The target was PRTRC system protein C from Betaproteobacteria: MSLTPVAVRRIFIYNGRTLPDPDPQMAPEAVKQFYSAIHADLTNAAVEGGNFEGDTQTYEFRRGVGTKG

The starting binder was a nanobody, numbered here sequentially along its chain: QVQLVESGGGMVQPGGSLRLSCAASGFTFSDAAMSWVRRAPGKGPEWVSTIDKDGTRTDYADSVKGRFTISRDNAKNTLYLQMNSLKPEDTALYYCAKLTHEDDEIDVYWGQGTQVTVSS

Co-folded model of the target and the binder:
């Protein structure tokens, strides 16, 4: 099953690597949890970014450092 | 070639149970992490559950935790999702997904989905 986005490509970055977008309609938090299957530390990572560069929207999954809230 | 075939869906009343299966072929099943993802009417895909390649680590979306159990049988190349205490909001097309990671390449493959309908 695949749905084609109309105007925006999405890129997900973890540890400097690009992860494929599994479905353009999947929320970024769901994408993070989806990939936790192969990157266990993503379970506690934050979803950051969402900034546009041209027609590309870039998200980054970052593990928290410093004081736990 | 990779094939994932989901089955076990159907119509049940609220509070009911179903067990979904995903038959895998065309790859080494025991090397792949697997997930269940669902798509409800009018909504985008929602991650449901994840299991690692040997079944020692599982995780669940908060909305299903305590009601759904993911499992796998690597000898039978089959992934399972036991769904208990079903609610109308669990109505969706349920997909299994294969993830493998090797040498900076990640392969994601989807099955065709099996429909679960929870309605009184």
């Amino acid at each position: 099953m695949s749905l084609t986005p109309v105007a925006v490509r999405r890129i997900f970055i973890y540890n400097g690597r690009t992860l494929p977008d599994p479905d353009p309609q999947m929320a970024p938090e769901a994408v993070k949890q989806f990939y936790s299957a192969i990157h266990a530390d993503l379970t506690n990572a934050a979803v950051e970014g969402g900034n546009f560069e041209g027609d590309t929207q870039t998200y980054e999954f970052r593990r928290g450092v410093g004081t736990k809230g | 070639q990779v094939q994932l075939v989901e089955s076990g869906g159907g119509m049940v009343q609220p509070g009911g149970s179903l067990r979904l299966s995903c038959a895998a072929s065309g790859f080494t099943f025991s090397d792949a992490a697997m997930s269940w993802v669902r798509r409800a009417p009018g909504k985008g895909p929602e991650w449901v559950s994840t299991i690692d390649k040997d079944g020692t680590r599982t995780d669940y979306a908060d909305s299903v935790k305590g009601r759904f159990t993911i499992s796998r049988d690597n000898a039978k190349n089959t992934l399972y999702l036991q769904m208990n205490s079903l609610k109308p909001e669990d109505t969706a097309l349920y997909y299994c997904a294969k993830l493998t990671h090797e040498d900076d390449e990640i392969d994601v493959y989807w099955g065709q989905g099996t429909q679960v309908t929870v309605s009184s």

All structures and binding effects were computed, not measured, and may be mistaken.

The first mutant had asparagine in place of Asp52, a CDR2 residue that only grazed the target's Ala37. Predicted affinity held steady, and the starting design remained the running best. Asparagine was just as peripheral, suggesting that the charge here mattered little.

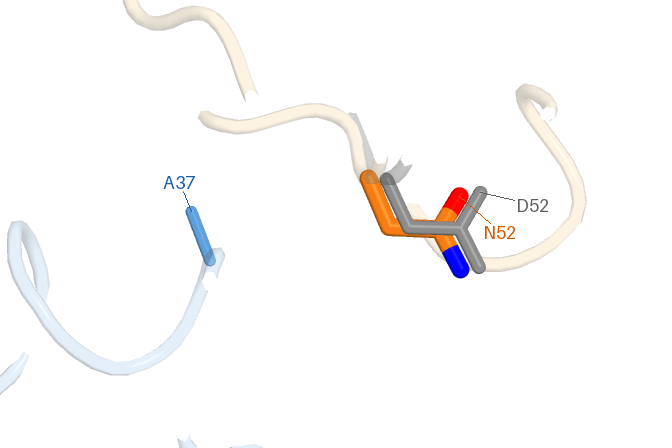
Asparagine (orange) in place of Asp52 (gray), with the target's Ala37 (blue). The close-ups each come from a single predicted structure, whose polar contacts are dashed; the text follows the consensus of the predictions, so the two can differ.

The second mutant combined valine in place of Ala33 with tryptophan in place of Ile106. In CDR1, Ala33 had rested on target Ala37, while Ile106 in CDR3 had met target Pro20, Tyr35 and Ile38. Computed binding went down. The complex could not be modelled reliably, so crowding by either larger side chain was only a possible cause.

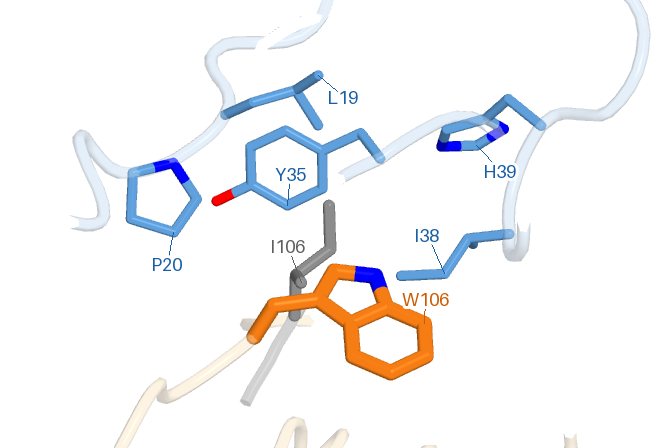
Tryptophan in place of Ile106, with target Leu19, Pro20, Tyr35, Ile38 and His39.

Next came glycine in place of Asp104, a CDR3 residue salt-bridged to target Arg17, and valine in place of Ile106, which lay against target Pro20, Tyr35 and Ile38. Predicted binding was essentially unchanged, and neither mutation was kept. Glycine made no lasting contact, whereas valine retained all three partners, so the salt bridge appeared dispensable.

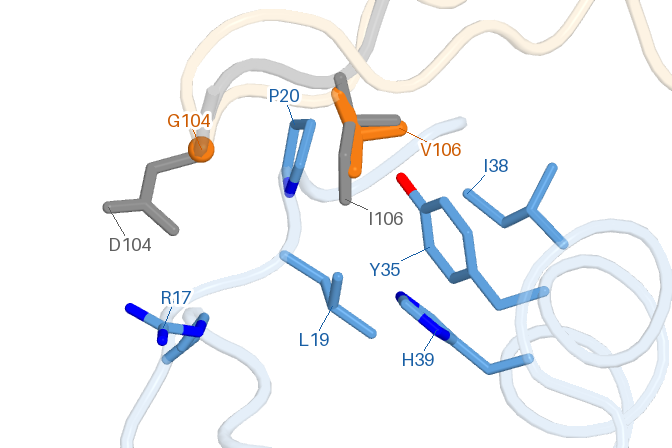
Glycine in place of Asp104 and valine in place of Ile106, with target Arg17, Pro20, Tyr35 and Ile38.

Methionine in place of Ala97 altered the base of CDR3, where alanine had touched target Phe34. The mutation was predicted to diminish binding. No dependable binding geometry emerged; there may have been too little room for a long side chain beside the aromatic ring.

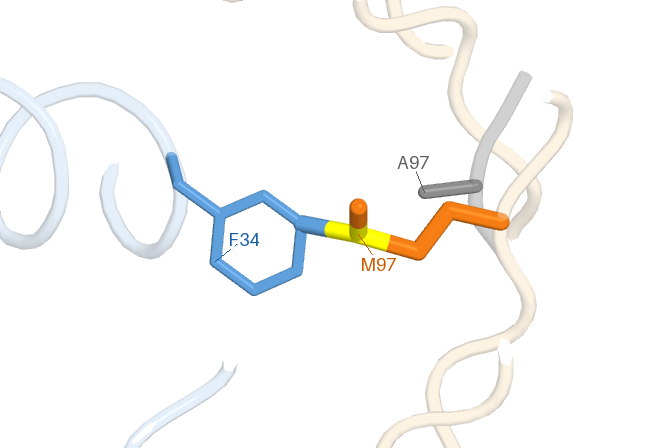
Methionine in place of Ala97, with target Phe34.

Another CDR3 mutant carried isoleucine in place of Leu99 and glutamate in place of His101. Leucine had contacted target Phe34, Tyr35 and Ile38, and histidine only Ile38. Predicted affinity rose, and this became the running best. Ile99 kept the same hydrophobic partners, while Glu101 formed a salt bridge with target Arg17. The charge pair, a better fit of the β-branched isoleucine, or both could have been responsible.

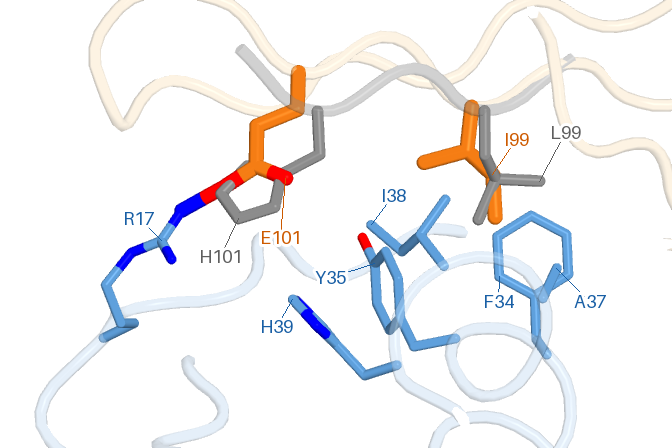
Isoleucine in place of Leu99 and glutamate in place of His101, with target Arg17, Phe34, Tyr35 and Ile38.

On that background, asparagine was put in place of Asp59, a CDR2 residue in marginal contact with target Gln33 and Thr43. Computed binding went up, and the mutation was carried forward. Asn59 hydrogen-bonded to target Thr43, so a neutral amide may have suited this helical edge better than a carboxylate, which is costlier to strip of water.

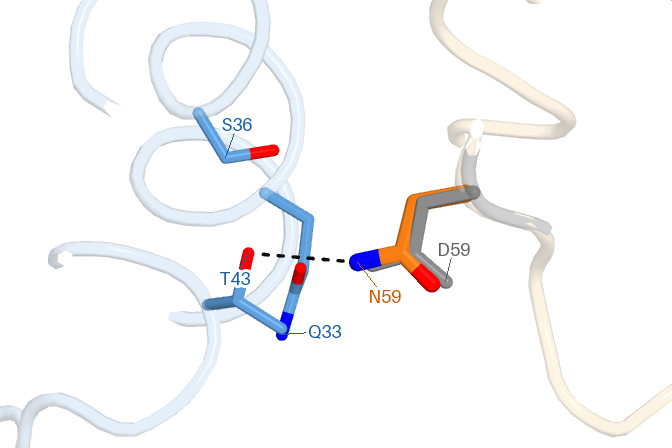
Asparagine in place of Asp59, with target Gln33, Ser36 and Thr43.

Methionine in place of Ser35 (CDR1) was paired with leucine in place of Ile51 (CDR2). Serine had sat against target Phe34, and isoleucine had scarcely reached target Ala37. Predicted affinity fell sharply. Met35 still touched target Phe34, but Leu51 had no stable partner. The binder's Trp47 and Thr50 lost contact with target Phe34, as did its Val108 with target Tyr35. The longer methionine plausibly wedged the surfaces apart, although it was not tested alone.

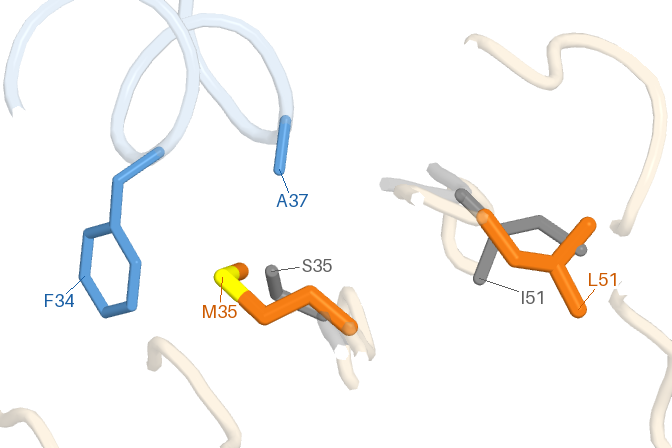
Methionine in place of Ser35 and leucine in place of Ile51, with target Phe34 and Ala37.

The next mutant had threonine in place of Asp52, at the fringe of target Ala37, and tyrosine in place of Glu101, which by then hydrogen-bonded to target His39 besides pairing with Arg17. Together they were predicted to diminish binding. Thr52 stayed peripheral. Tyr101 hydrogen-bonded to target Arg17 and leaned on Ile38 and His39, while the binder's Asn59 lost its bond to target Thr43. The neutral ring may have been a poor substitute for a charge beside arginine.

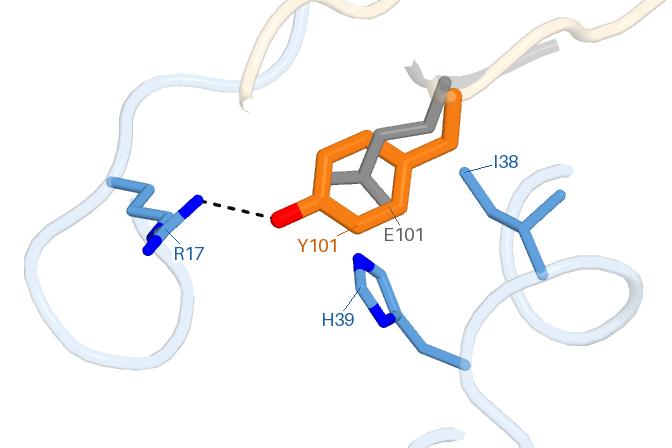
Tyrosine in place of Glu101, with target Arg17, Ile38 and His39.

Phenylalanine in place of the binder's Met34 (CDR1) came with valine in place of Thr50 (CDR2). Methionine had merely brushed target Ala37, whereas threonine had pressed against target Phe34 and Ala37. The pair was predicted to boost binding and joined the running best. Both new residues kept the old contacts, and the bond from Asn59 to target Thr43 disappeared, so contacts did not explain the gain. Exchanging threonine's hydroxyl for a methyl may have suited the nonpolar surface, though the phenylalanine could also have contributed.

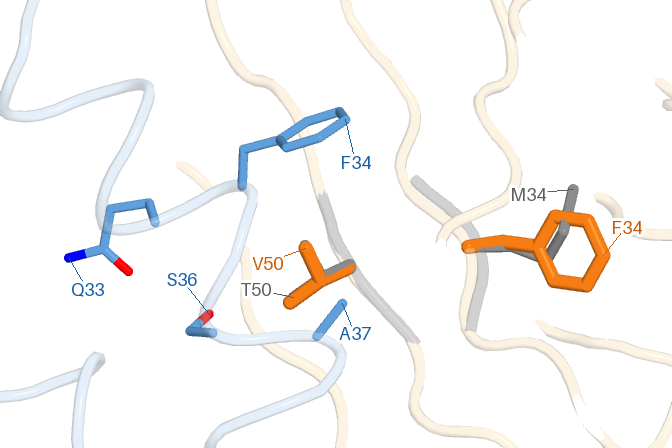
Valine in place of Thr50 and phenylalanine in place of Met34, with target Gln33, Phe34, Ser36 and Ala37.

Phenylalanine was then tried in place of Ile99, which nestled among target Phe34, Tyr35 and Ile38. Computed binding went down steeply. The ring kept those partners and added target Ala37, but the binder's Glu101 lost its bond to target His39, and its Trp110 parted from target Met26. The extra bulk probably displaced neighbouring parts of the interface.

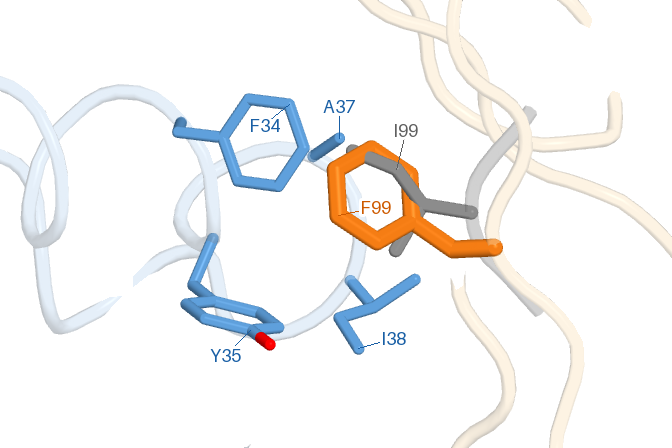
Phenylalanine in place of Ile99, with target Phe34, Tyr35, Ala37 and Ile38.

With glutamate in place of Ala97, the small residue adjoining target Phe34, predicted affinity fell a long way. The mutant could not be placed on the target with confidence. As with methionine, size was a likely obstacle, perhaps compounded by burying a charge against a hydrophobic ring.

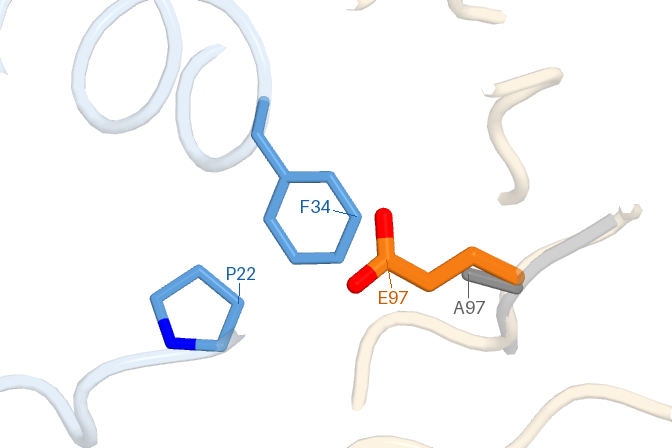
Glutamate in place of Ala97, overlaid on the earlier design's pose, with target Pro22 and Phe34.

A further mutant had glutamine in place of Ile99 and serine in place of Val108. Both original CDR3 residues had touched target Phe34 and Tyr35, and Ile99 also reached Ile38. The combination was predicted to diminish binding greatly. Gln99 retained target Phe34 and Ile38, Ser108 only skimmed that phenylalanine, and neither held Tyr35. Links from the binder's Val50, Glu101 and Asp104 to target Phe34, His39 and Arg17, respectively, also vanished. Polar side chains presumably covered the aromatic patch poorly.

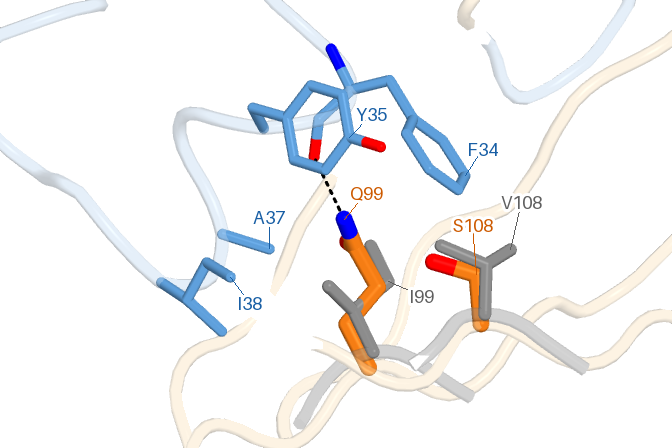
Glutamine in place of Ile99 and serine in place of Val108, with target Phe34, Tyr35, Ala37 and Ile38.

Tyrosine was next put in place of both Arg57 and Ile99. Arg57 in CDR2 had hydrogen-bonded to the target backbone at Ser36 and Ala37 and lain against Ala40; Ile99 had contacted target Phe34, Tyr35 and Ile38. A large fall in predicted affinity followed. Tyr57 touched target Ser36 and Ala40 and bonded to Thr43. Tyr99 bonded to the backbone of target Phe34 and contacted that residue, Ala37 and Ile38. The binder's Glu101 and Trp110 lost the same contacts as with Phe99, again suggesting that a ring fitted badly at position 99, although Tyr57 may have shared the blame.

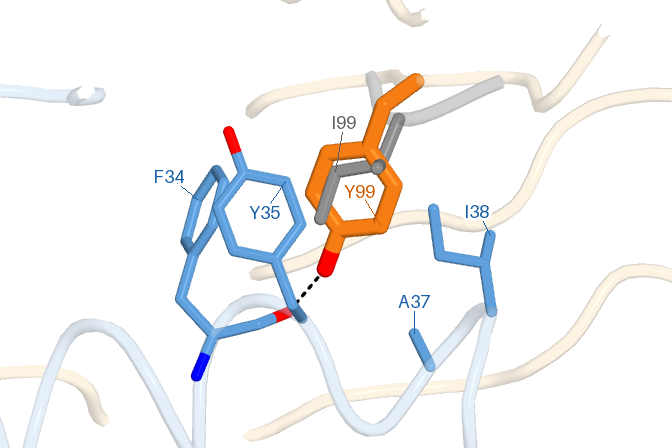
Tyrosine in place of Ile99, with target Phe34, Tyr35, Ala37 and Ile38.

Leucine in place of Ile99, on the same hydrophobic patch, was combined with phenylalanine in place of Ile106, then in contact with target Pro20 and Ile38. Computed binding went down. Leu99 kept target Phe34 and Tyr35 but not Ile38, while Phe106 spread over target Arg17, Leu19, Pro20, Ile38 and His39. Broader contact apparently did not mean a better fit, and either mutation could have caused the decline.

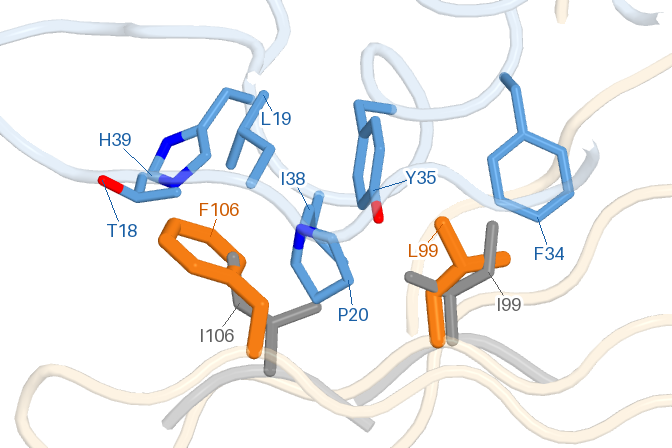
Leucine in place of Ile99 and phenylalanine in place of Ile106, with target Leu19, Pro20, Phe34, Tyr35 and Ile38.

Tyrosine in place of Asp104, a salt-bridge partner of target Arg17, accompanied valine in place of Ile106, the neighbour of target Pro20 and Ile38. Predicted affinity hardly moved, leaving the running best as it was. Tyr104 lay against target Arg17, and Val106 met target Leu19, Pro20, Tyr35 and Ile38. A smaller aliphatic residue again seemed sufficient at position 106.

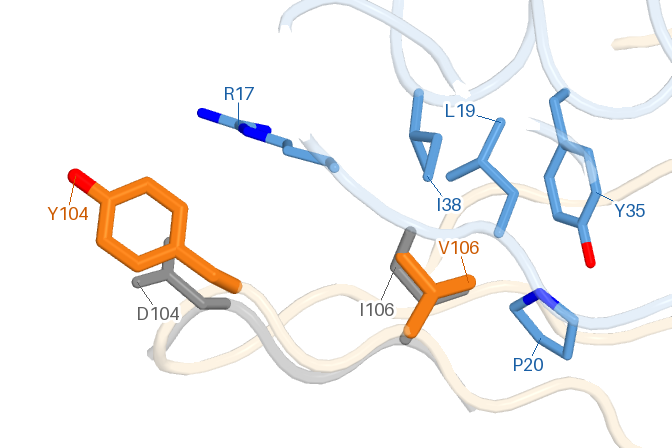
Tyrosine in place of Asp104 and valine in place of Ile106, with target Arg17, Leu19, Pro20, Tyr35 and Ile38.

Asparagine in place of Asp104 changed the same partner of target Arg17 on its own. Computed binding stayed level, and the mutation was not retained. A backbone hydrogen bond to that arginine replaced the salt bridge. The charge was possibly redundant because the binder's Glu101 already supplied one.

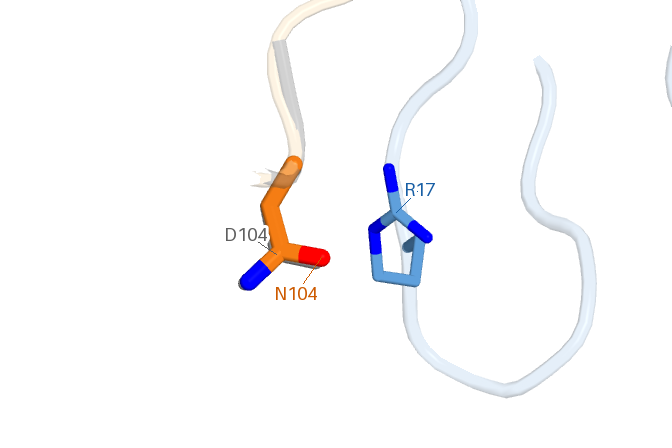
Asparagine in place of Asp104, with target Arg17.

Tryptophan was put in place of Val50, which had rested on target Phe34 and Ala37. This was predicted to diminish binding severely. Trp50 bonded to the backbone of target Gln33 and touched Ser36 and Ala37, but no longer Phe34. The binder's Trp47 lost target Ala30, and its Arg57 lost its bonds to the target backbone, suggesting that the large indole pushed its neighbours off the helix.

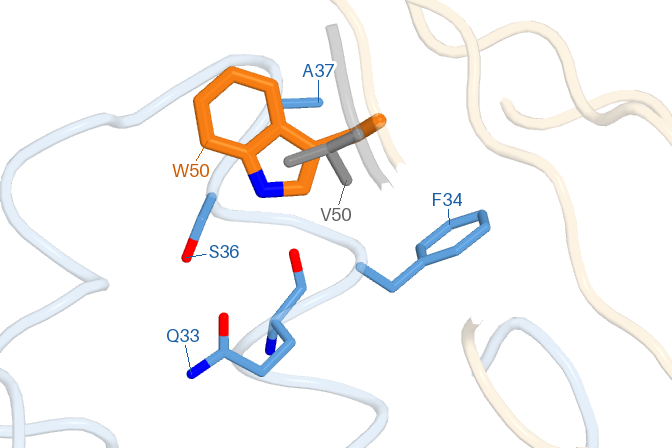
Tryptophan in place of Val50, with target Gln33, Phe34, Ser36 and Ala37.

The best design overall differed from the start by its Phe34, Val50, Asn59, Ile99 and Glu101, and had far higher predicted affinity and a confidently modelled interface.

Its sequence was: QVQLVESGGGMVQPGGSLRLSCAASGFTFSDAAFSWVRRAPGKGPEWVSVIDKDGTRTNYADSVKGRFTISRDNAKNTLYLQMNSLKPEDTALYYCAKITEEDDEIDVYWGQGTQVTVSS

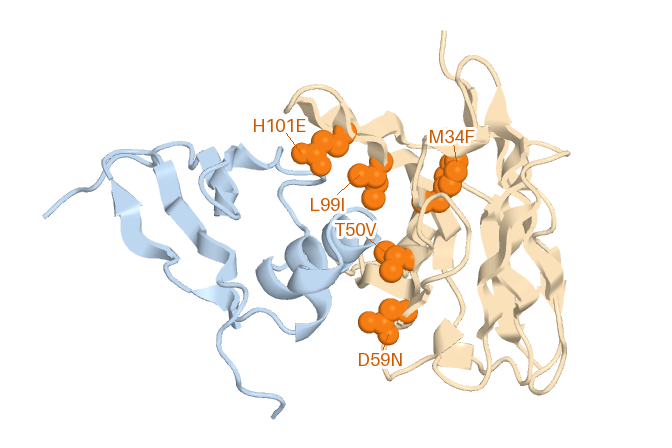
The final complex, with the target pale blue, the binder pale orange and side chains that differ from the start as orange spheres.

Overall, the predictions favored a close hydrophobic fit around target Phe34, Tyr35, Ala37 and Ile38. On the binder, this meant small residues at positions 33, 35 and 97 and branched aliphatic ones at 50, 99, 106 and 108, although only 50, 97 and 99 among these were varied alone. The framework's Val37, Pro45, Trp47 and Trp110 extended that surface, and its Arg39 paired with target Asp23; none of these was mutated. Around the rim, the favored binder had Glu101 facing target Arg17 and His39, Arg57 bonding to the helix backbone, and a neutral amide at position 59, while positions 52 and 104 were tolerant. The predictions argued against aromatic bulk at binder positions 50 and 99, long or charged side chains at 97 and, less certainly, rings at 106 or polar residues at 99 and 108.